Student: The target is an unannotated bacterial protein, or possibly one domain of it: MSELDITVKDVSGAQRQEVTVPGNAAALKIIAALVNQMNLPVNSPDNTPMSYKFHHEETGRQIKDEMTLLEAGVSNGDSLRLVPEIVAG

The starting binder is an antibody Fv, numbered sequentially along each chain: VH: DVQLQESGPSLVKPSQTLSLTCSVTGDSVGSGFWSWIRKFPGNRLEYMGYVFSSGNTYYNPSLKSRISITRDTSKNQYYLDLNSVTTEDTATYYCANLKDDYWGQGTLVTVSA VL: DIVLTQSPATLSVTPGNSVSLSCRASQSVGLNLHWYQQKSHESPRLLIKFISTLASGIPSRFSGSGSGTDFTLSINSVETEDFGMYFCQQRGGRLTTFGGGTKLEIK

Computed backbone of the complex, before any changes:
């Protein structure tokens, strides 16, 4: 069972945290925990719901919610950015 | 520019503790991912472990009872302590930030009676 | 631990010829396979990240390929500056491991 030490940043880069996460957990589960822990907004300024996606800085790829970090090619020591998306109605 | 520089003794006696310092300029050891790696005679590389800025450390299981990696953010340095060395610990020791591909120049440490 | 096995241990080549270096992992490493070069009296340098992406400043004569457990570093038209050690590396967990290396030397 592999754990990963990673850096997580908000979209601006102003908030950053270094965390240990399970490499075999789905990205969506990890994102939900981080959004709560970092007190990130869940609505846009015009009150439209948002979700967050991981952007893997080292590959330039967005990680699909159902993938694990290891499946997505995240290496130990890598950086993930939490990028908000407006939830389509 | 980020630079890493190893310093410490070049000769250590068996059973002693090998202590090395990595001095970092251009980046803070208080954030990021800071590793020690060694190269044995015969060109085999071994990853020894790291300290992450959260304070978490990870050590190669082959070294776990003997290794400690620490840091001092006020001096912008991080350290390797390897206890109870034998001649098999003779190697060139590197400090490194693998995420950004920064390496020190390496320092040869010989363990000999 | 994930074991990386590199072959051959030594590869002799005349400058201008092309070579391929092999790295085999004991289990799948996904995209977490990287290549380093180390010349005599120098520190290692990242060549290829994530199987096939050239690191910044690396000449295009270097390329990487492979998947699963079998990976290849290729050097097209070897130059005299390319001689030295080549290591594969994986970081698919908290323990980084390196292959045993391939020494590229002049024939």
């Amino acid at each position: 069972m592999s754990e990963l030490d990673i850096t997580v940043k908000d979209v601006s880069g102003a908030q950053r945290q270094e965390v240990t996460v399970p490499g075999n957990a789905a990205a969506l589960k990890i994102i939900a925990a981080l959004v709560n822990q970092m007190n990130l907004p869940v609505n846009s300024p015009d009150n439209t719901p948002m979700s967050y996606k991981f952007h893997h800085e080292e590959t330039g790829r967005q990680i699909k919610d159902e993938m694990t970090l290891l499946e997505a090619g995240v290496s130990n020591g890598d950086s993930l950015r939490l990028v908000p998306e407006i939830v389509a109605g | 520019d980020v630079q890493l520089q190893e310093s410490g003794p070049s000769l250590v006696k068996p059973s002693q503790t090998l202590s090395l310092t990595c001095s970092v300029t251009g980046d803070s050891v208080g954030s990021g991912f800071w590793s020690w790696i060694r190269k044995f005679p015969g060109n085999r590389l071994e990853y020894m472990g790291y300290v992450f800025s959260s304070g978490n450390t990870y050590y190669n299981p082959s070294l776990k009872s003997r290794i400690s990696i620490t840091r001092d953010t006020s001096k912008n340095q991080y350290y390797l302590d390897l206890n109870s060395v034998t001649t098999e610990d003779t190697a060139t020791y590197y400090c490194a930030n693998l995420k950004d591909d920064y390496w020190g120049q390496g320092t040869l440490v010989t363990v000999s009676a | 631990d994930i074991v990386l096995t590199q072959s051959p241990a030594t590869l002799s080549v005349t400058p201008g010829n092309s070579v391929s270096l092999s790295c085999r992992a004991s289990q799948s490493v996904g995209l977490n396979l990287h290549w380093y070069q180390q010349k005599s009296h120098e520190s290692p340098r990242l060549l290829i990240k994530f199987i096939s992406t050239l690191a910044s400043g690396i000449p295009s004569r270097f390329s990487g390929s492979g998947s699963g457990t079998d990976f290849t570093l290729s050097i097209n038209s070897v130059e005299t500056e390319d001689f030295g050690m080549y290591f594969c590396q994986q970081r698919g967990g908290r323990l980084t491991t390196f292959g045993g290396g391939t020494k590229l030397e002049i024939k």

Where do they meet?

Tutor: The site spans the target's strand residues E3 to T7, E18 and T20, loop residues S2, E58 and G73 to D78, and helical L70 and E71. Every structure and binding outcome here is a prediction from modeled complexes, not a measurement. Each round tests a mutation on the running best.

Student: We begin with light-chain L31Q, in CDR-L1, where the leucine rests against the target's G73. What happens?

Tutor: Predicted binding is about the same. The glutamine finds no steady partner, so the leucine's contact seems dispensable.

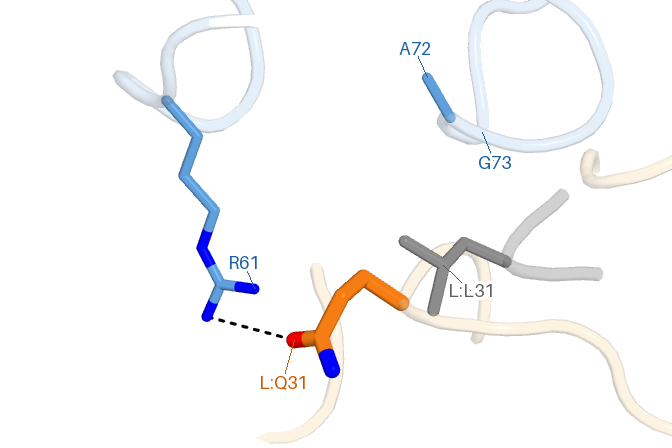
Light-chain L31Q with target R61, A72 and G73, showing the old side chain in gray, the new in orange and target residues in blue. Each close-up shows one of several predicted models, with close polar atoms joined by dashes; a bond that most other predictions lack is treated as absent in the text.

Student: What about heavy-chain S31N, in CDR-H1? That serine has no lasting contact with the target.

Tutor: The prediction hardly moves. Asparagine offers a longer reach for hydrogen bonds, but it too stays unengaged.

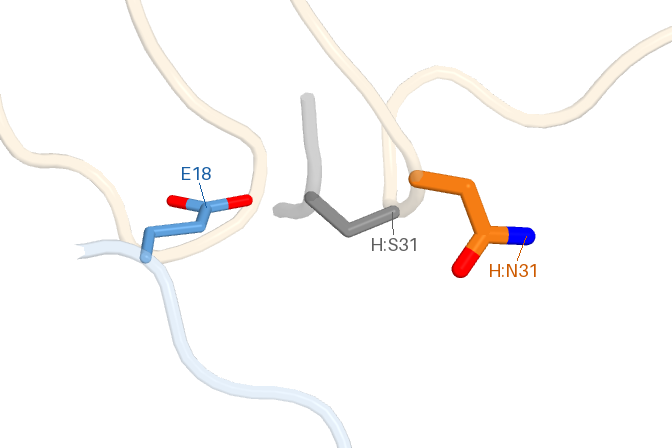
Heavy-chain S31N with target E18.

Student: Next door, heavy-chain G32 only grazes the target's E18. How does G32Q fare?

Tutor: It brings neither a predicted gain nor a loss. The added side chain never settles against the target.

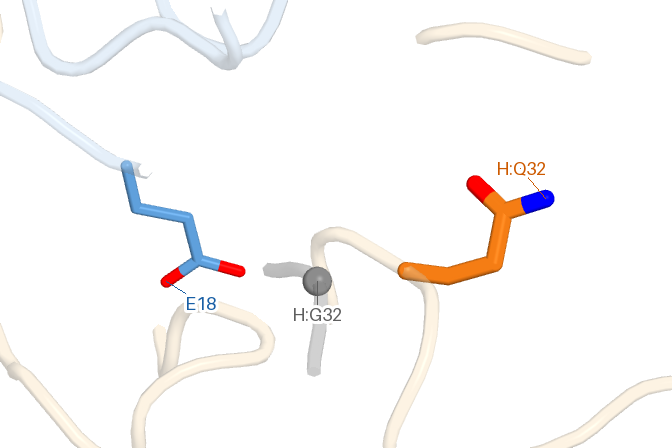
Heavy-chain G32Q with target E18.

Student: And light-chain L31A, shortening the leucine that lies on the target's G73?

Tutor: Modeled binding holds level. Alanine just brushes the target's L70 and G73. Together with the glutamine result, this suggests that little depends on this side chain.

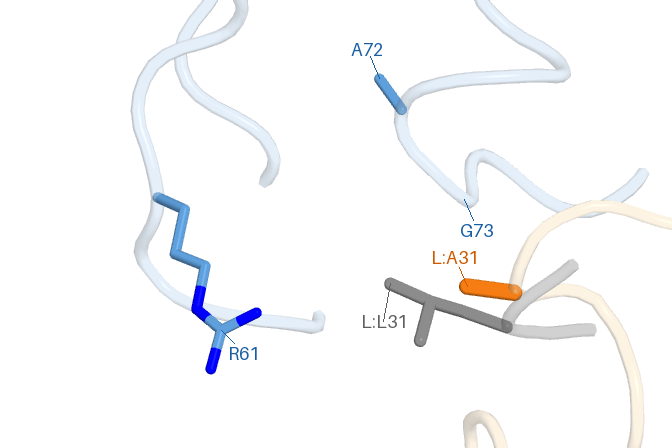
Light-chain L31A with target R61, A72 and G73.

Student: Heavy-chain F33, in CDR-H1, sits against the target's N76 and G77. What does F33L do?

Tutor: It gives a predicted gain and becomes the running best. Leucine covers the same residues, while heavy-chain F52 picks up G77 and light-chain F50 leaves the target's H56 and E58. A smaller nonpolar side chain may let this loop nestle more comfortably.

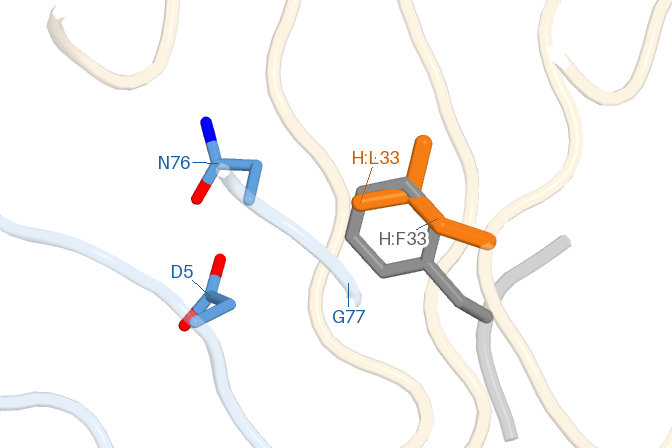
Heavy-chain F33L with target D5, N76 and G77.

Student: Heavy-chain F52, in CDR-H2, now lies across the target's D5, I6, E18 and G77. What if F52Y adds a hydroxyl?

Tutor: The result is a predicted loss, so phenylalanine stays. Tyrosine hydrogen-bonds to the backbone of the target's T7 but gives up G77. The new bond may not repay the cost of shifting the ring or stripping water from the hydroxyl.

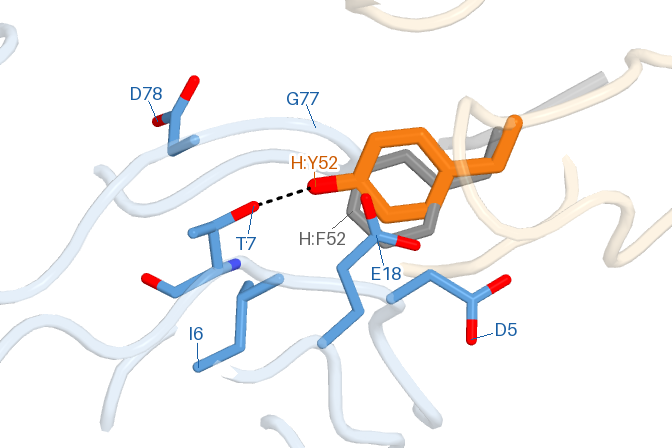
Heavy-chain F52Y with target D5, I6, T7, E18, G77 and D78.

Student: How about light-chain F50I, in CDR-L2, where the ring touches the target's T59 and G73?

Tutor: There is no appreciable predicted change. Isoleucine keeps G73 and lets go of T59, so an aromatic ring appears optional.

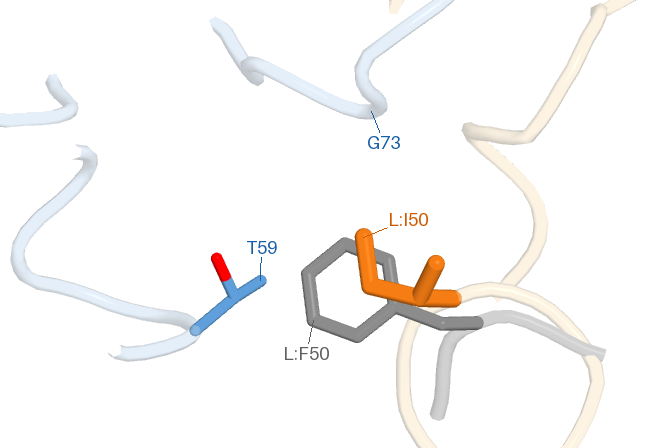
Light-chain F50I with target T59 and G73.

Student: In the running best, heavy-chain S31 skims the target's R16. Does S31T matter?

Tutor: Predicted binding stays put. Threonine, like asparagine earlier, makes no steady contact, as expected at the fringe of an interface.

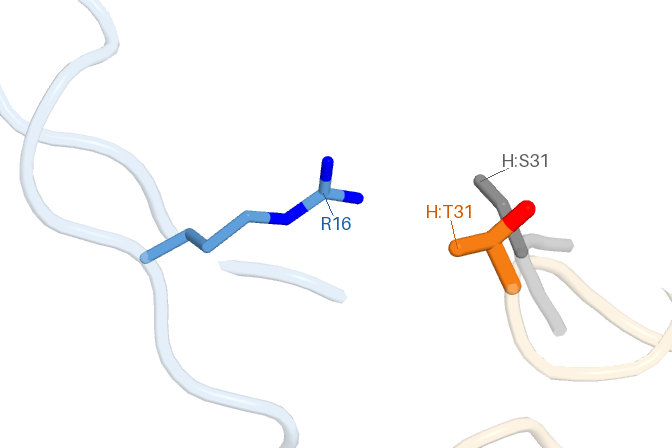
Heavy-chain S31T with target R16.

Student: Light-chain N32, in CDR-L1, touches the target's G73 and hydrogen-bonds to S75 and the backbone of V74. What comes of N32F?

Tutor: The computed outcome is roughly even, and the mutation is not kept. The binder takes a different pose, however, with phenylalanine against the target's V21, A33, L34 and Q37. Losing the polar anchor may favor that move, and the tie does not show that phenylalanine suits the original site.

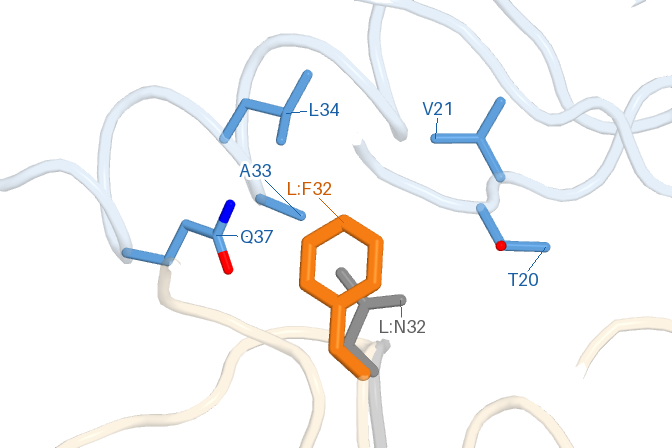
Light-chain N32F with target T20, V21, A33, L34 and Q37, with the old binder laid onto the new pose.

Student: What about heavy-chain L33R, replacing the leucine against the target's N76 and G77?

Tutor: That is a large predicted loss, and leucine remains. No reliable pose emerges, so there are no contacts to interpret. Plausibly, a long, charged side chain cannot be accommodated against this loop.

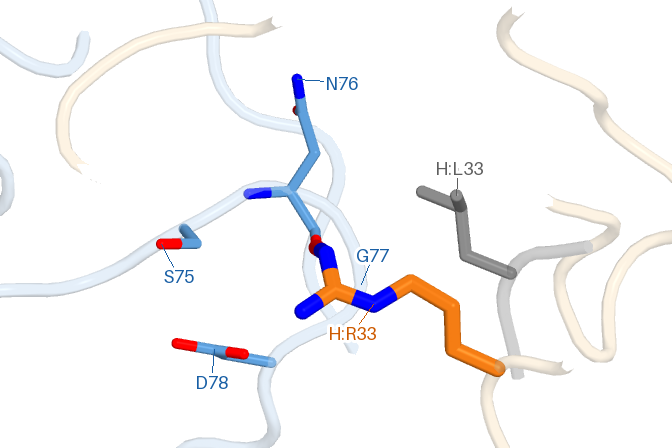
Heavy-chain L33R with target S75, N76, G77 and D78.

Student: Light-chain N32 still meets the target's G73, V74 and S75. How does N32H do?

Tutor: A predicted gain makes this the new running best. Histidine hydrogen-bonds to the backbone of the target's L70 and presses against L70, G73 and V74. It seems to combine a ring's packing surface with the hydrogen bonding that phenylalanine lacks.

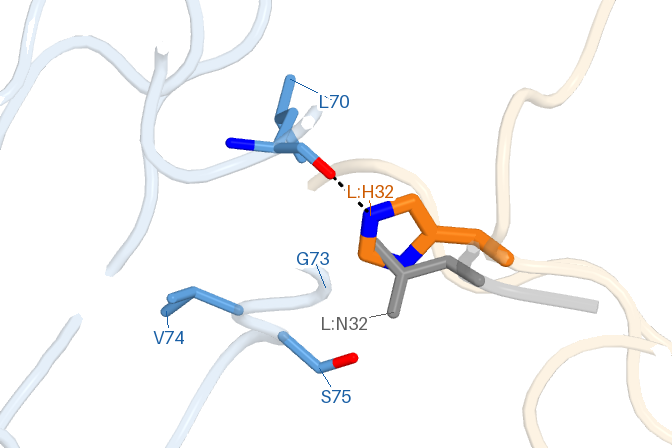
Light-chain N32H with target L70, G73, V74 and S75.

Student: Heavy-chain S53, in CDR-H2, touches and hydrogen-bonds to the target's E18. What follows from S53Y?

Tutor: The prediction is essentially unchanged, so serine stays. Tyrosine reaches the target's R16, packing and hydrogen-bonding there. Heavy-chain S54 and N56 take over bonding to E18, while N56 releases D5 and T20. These exchanges appear to cancel.

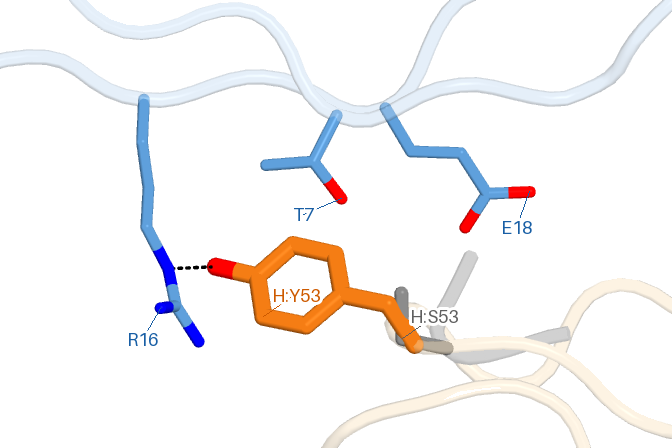
Heavy-chain S53Y with target T7, R16 and E18.

Student: And light-chain R91H, in CDR-L3? The arginine makes only glancing contact with the target's S75.

Tutor: We get a predicted loss and keep arginine. Histidine sits more firmly on S75, but light-chain H32 loses the target's V74. The contacts leave the cause unclear, though arginine may support neighboring binder residues.

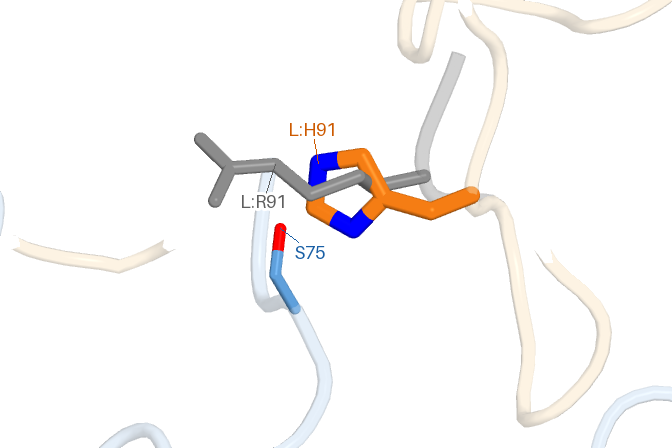
Light-chain R91H with target S75.

Student: Beside it, light-chain G92 just brushes the target's L70. What does G92V bring?

Tutor: It brings a predicted gain and joins the running best. Valine only grazes the target's S2, L4 and L70, so direct packing explains little. Light-chain R94 gains a backbone-to-backbone hydrogen bond with the target's E3, and heavy-chain S54 bonds to E18. Replacing flexible glycine may steady CDR-L3 against the strand.

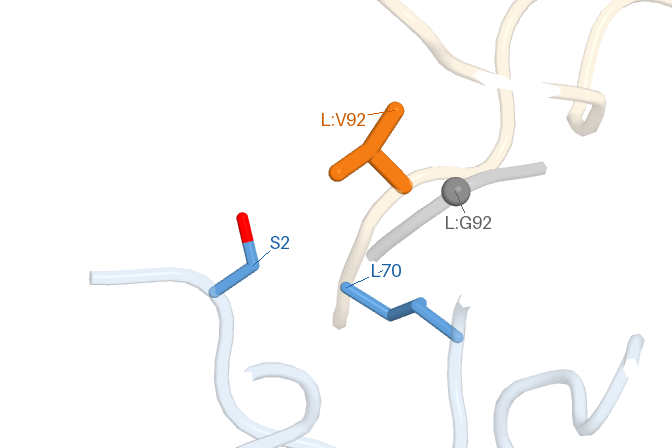
Light-chain G92V with target S2 and L70.

Student: Heavy-chain Y50, in CDR-H2, hydrogen-bonds to the target's D5 and N76 and leans on N76. What about Y50E?

Tutor: The predicted loss is large, and tyrosine stays. Glutamate keeps a hydrogen bond to N76 but loses the packing and the bond to D5. Heavy-chain L33 also slips off N76. Removing the ring and putting a negative charge near acidic D5 probably both hurt.

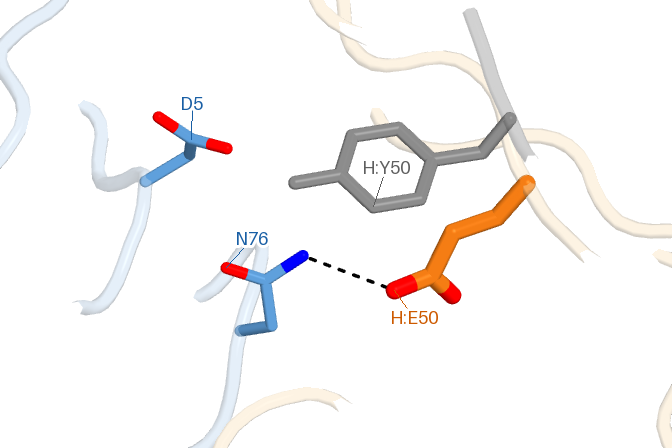
Heavy-chain Y50E with target D5 and N76.

Student: Heavy-chain L33 now rests on the target's N76. How does L33N compare?

Tutor: It shows a predicted loss and is set aside. Asparagine touches G77 instead, and heavy-chain S54 loses its hydrogen bonds to the target's E18. Asparagine is close to leucine in size, so the position seems to need nonpolar character as well as compactness.

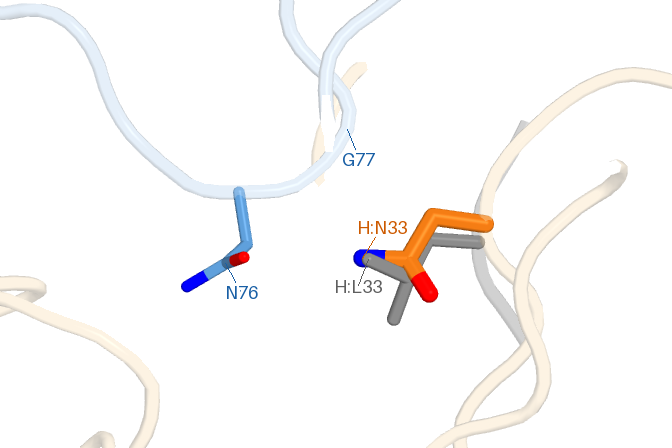
Heavy-chain L33N with target N76 and G77.

Student: Which design is best overall?

Tutor: The one carrying heavy-chain F33L with light-chain N32H and G92V. It shows a large predicted gain over the start, with a confidently modeled interface: VH: DVQLQESGPSLVKPSQTLSLTCSVTGDSVGSGLWSWIRKFPGNRLEYMGYVFSSGNTYYNPSLKSRISITRDTSKNQYYLDLNSVTTEDTATYYCANLKDDYWGQGTLVTVSA VL: DIVLTQSPATLSVTPGNSVSLSCRASQSVGLHLHWYQQKSHESPRLLIKFISTLASGIPSRFSGSGSGTDFTLSINSVETEDFGMYFCQQRVGRLTTFGGGTKLEIK

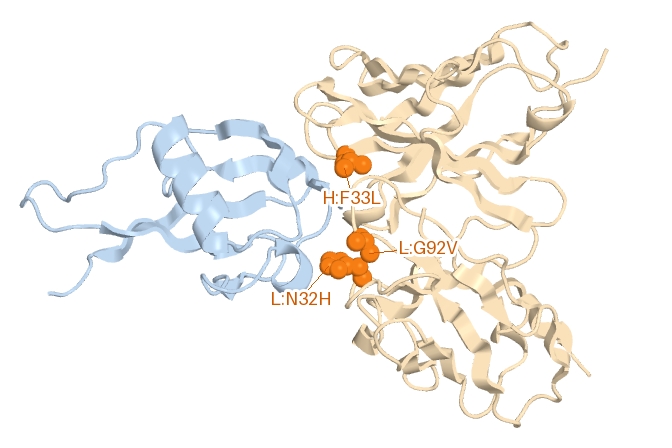
The whole final complex, with the target pale blue, the binder pale orange and the side chains that differ from the start as orange spheres.

Student: So what does this target want from a binder?

Tutor: The predictions favor close, uncharged packing around its N76, G77 and neighboring strand. That means compact, nonpolar leucine at heavy-chain 33, tyrosine bridging D5 and N76 at heavy-chain 50, and phenylalanine at heavy-chain 52. On the light chain, they favor a hydrogen-bonding ring at 32 to meet the target's L70, arginine at 91 and valine at 92.

The target's acidic residues find complementary partners in the final model. Light-chain R94 forms salt bridges with E3 and D5, heavy-chain K99 pairs with E58, and heavy-chain S53 and S54 hydrogen-bond to E18. Of these, only S53 is varied, so their individual value remains uncertain.

The mutations tried at heavy-chain 31, 32 and 53 and light-chain 31 and 50 make little predicted difference. The models argue against arginine or asparagine at heavy-chain 33, glutamate at heavy-chain 50, an added hydroxyl at heavy-chain 52 and histidine at light-chain 91.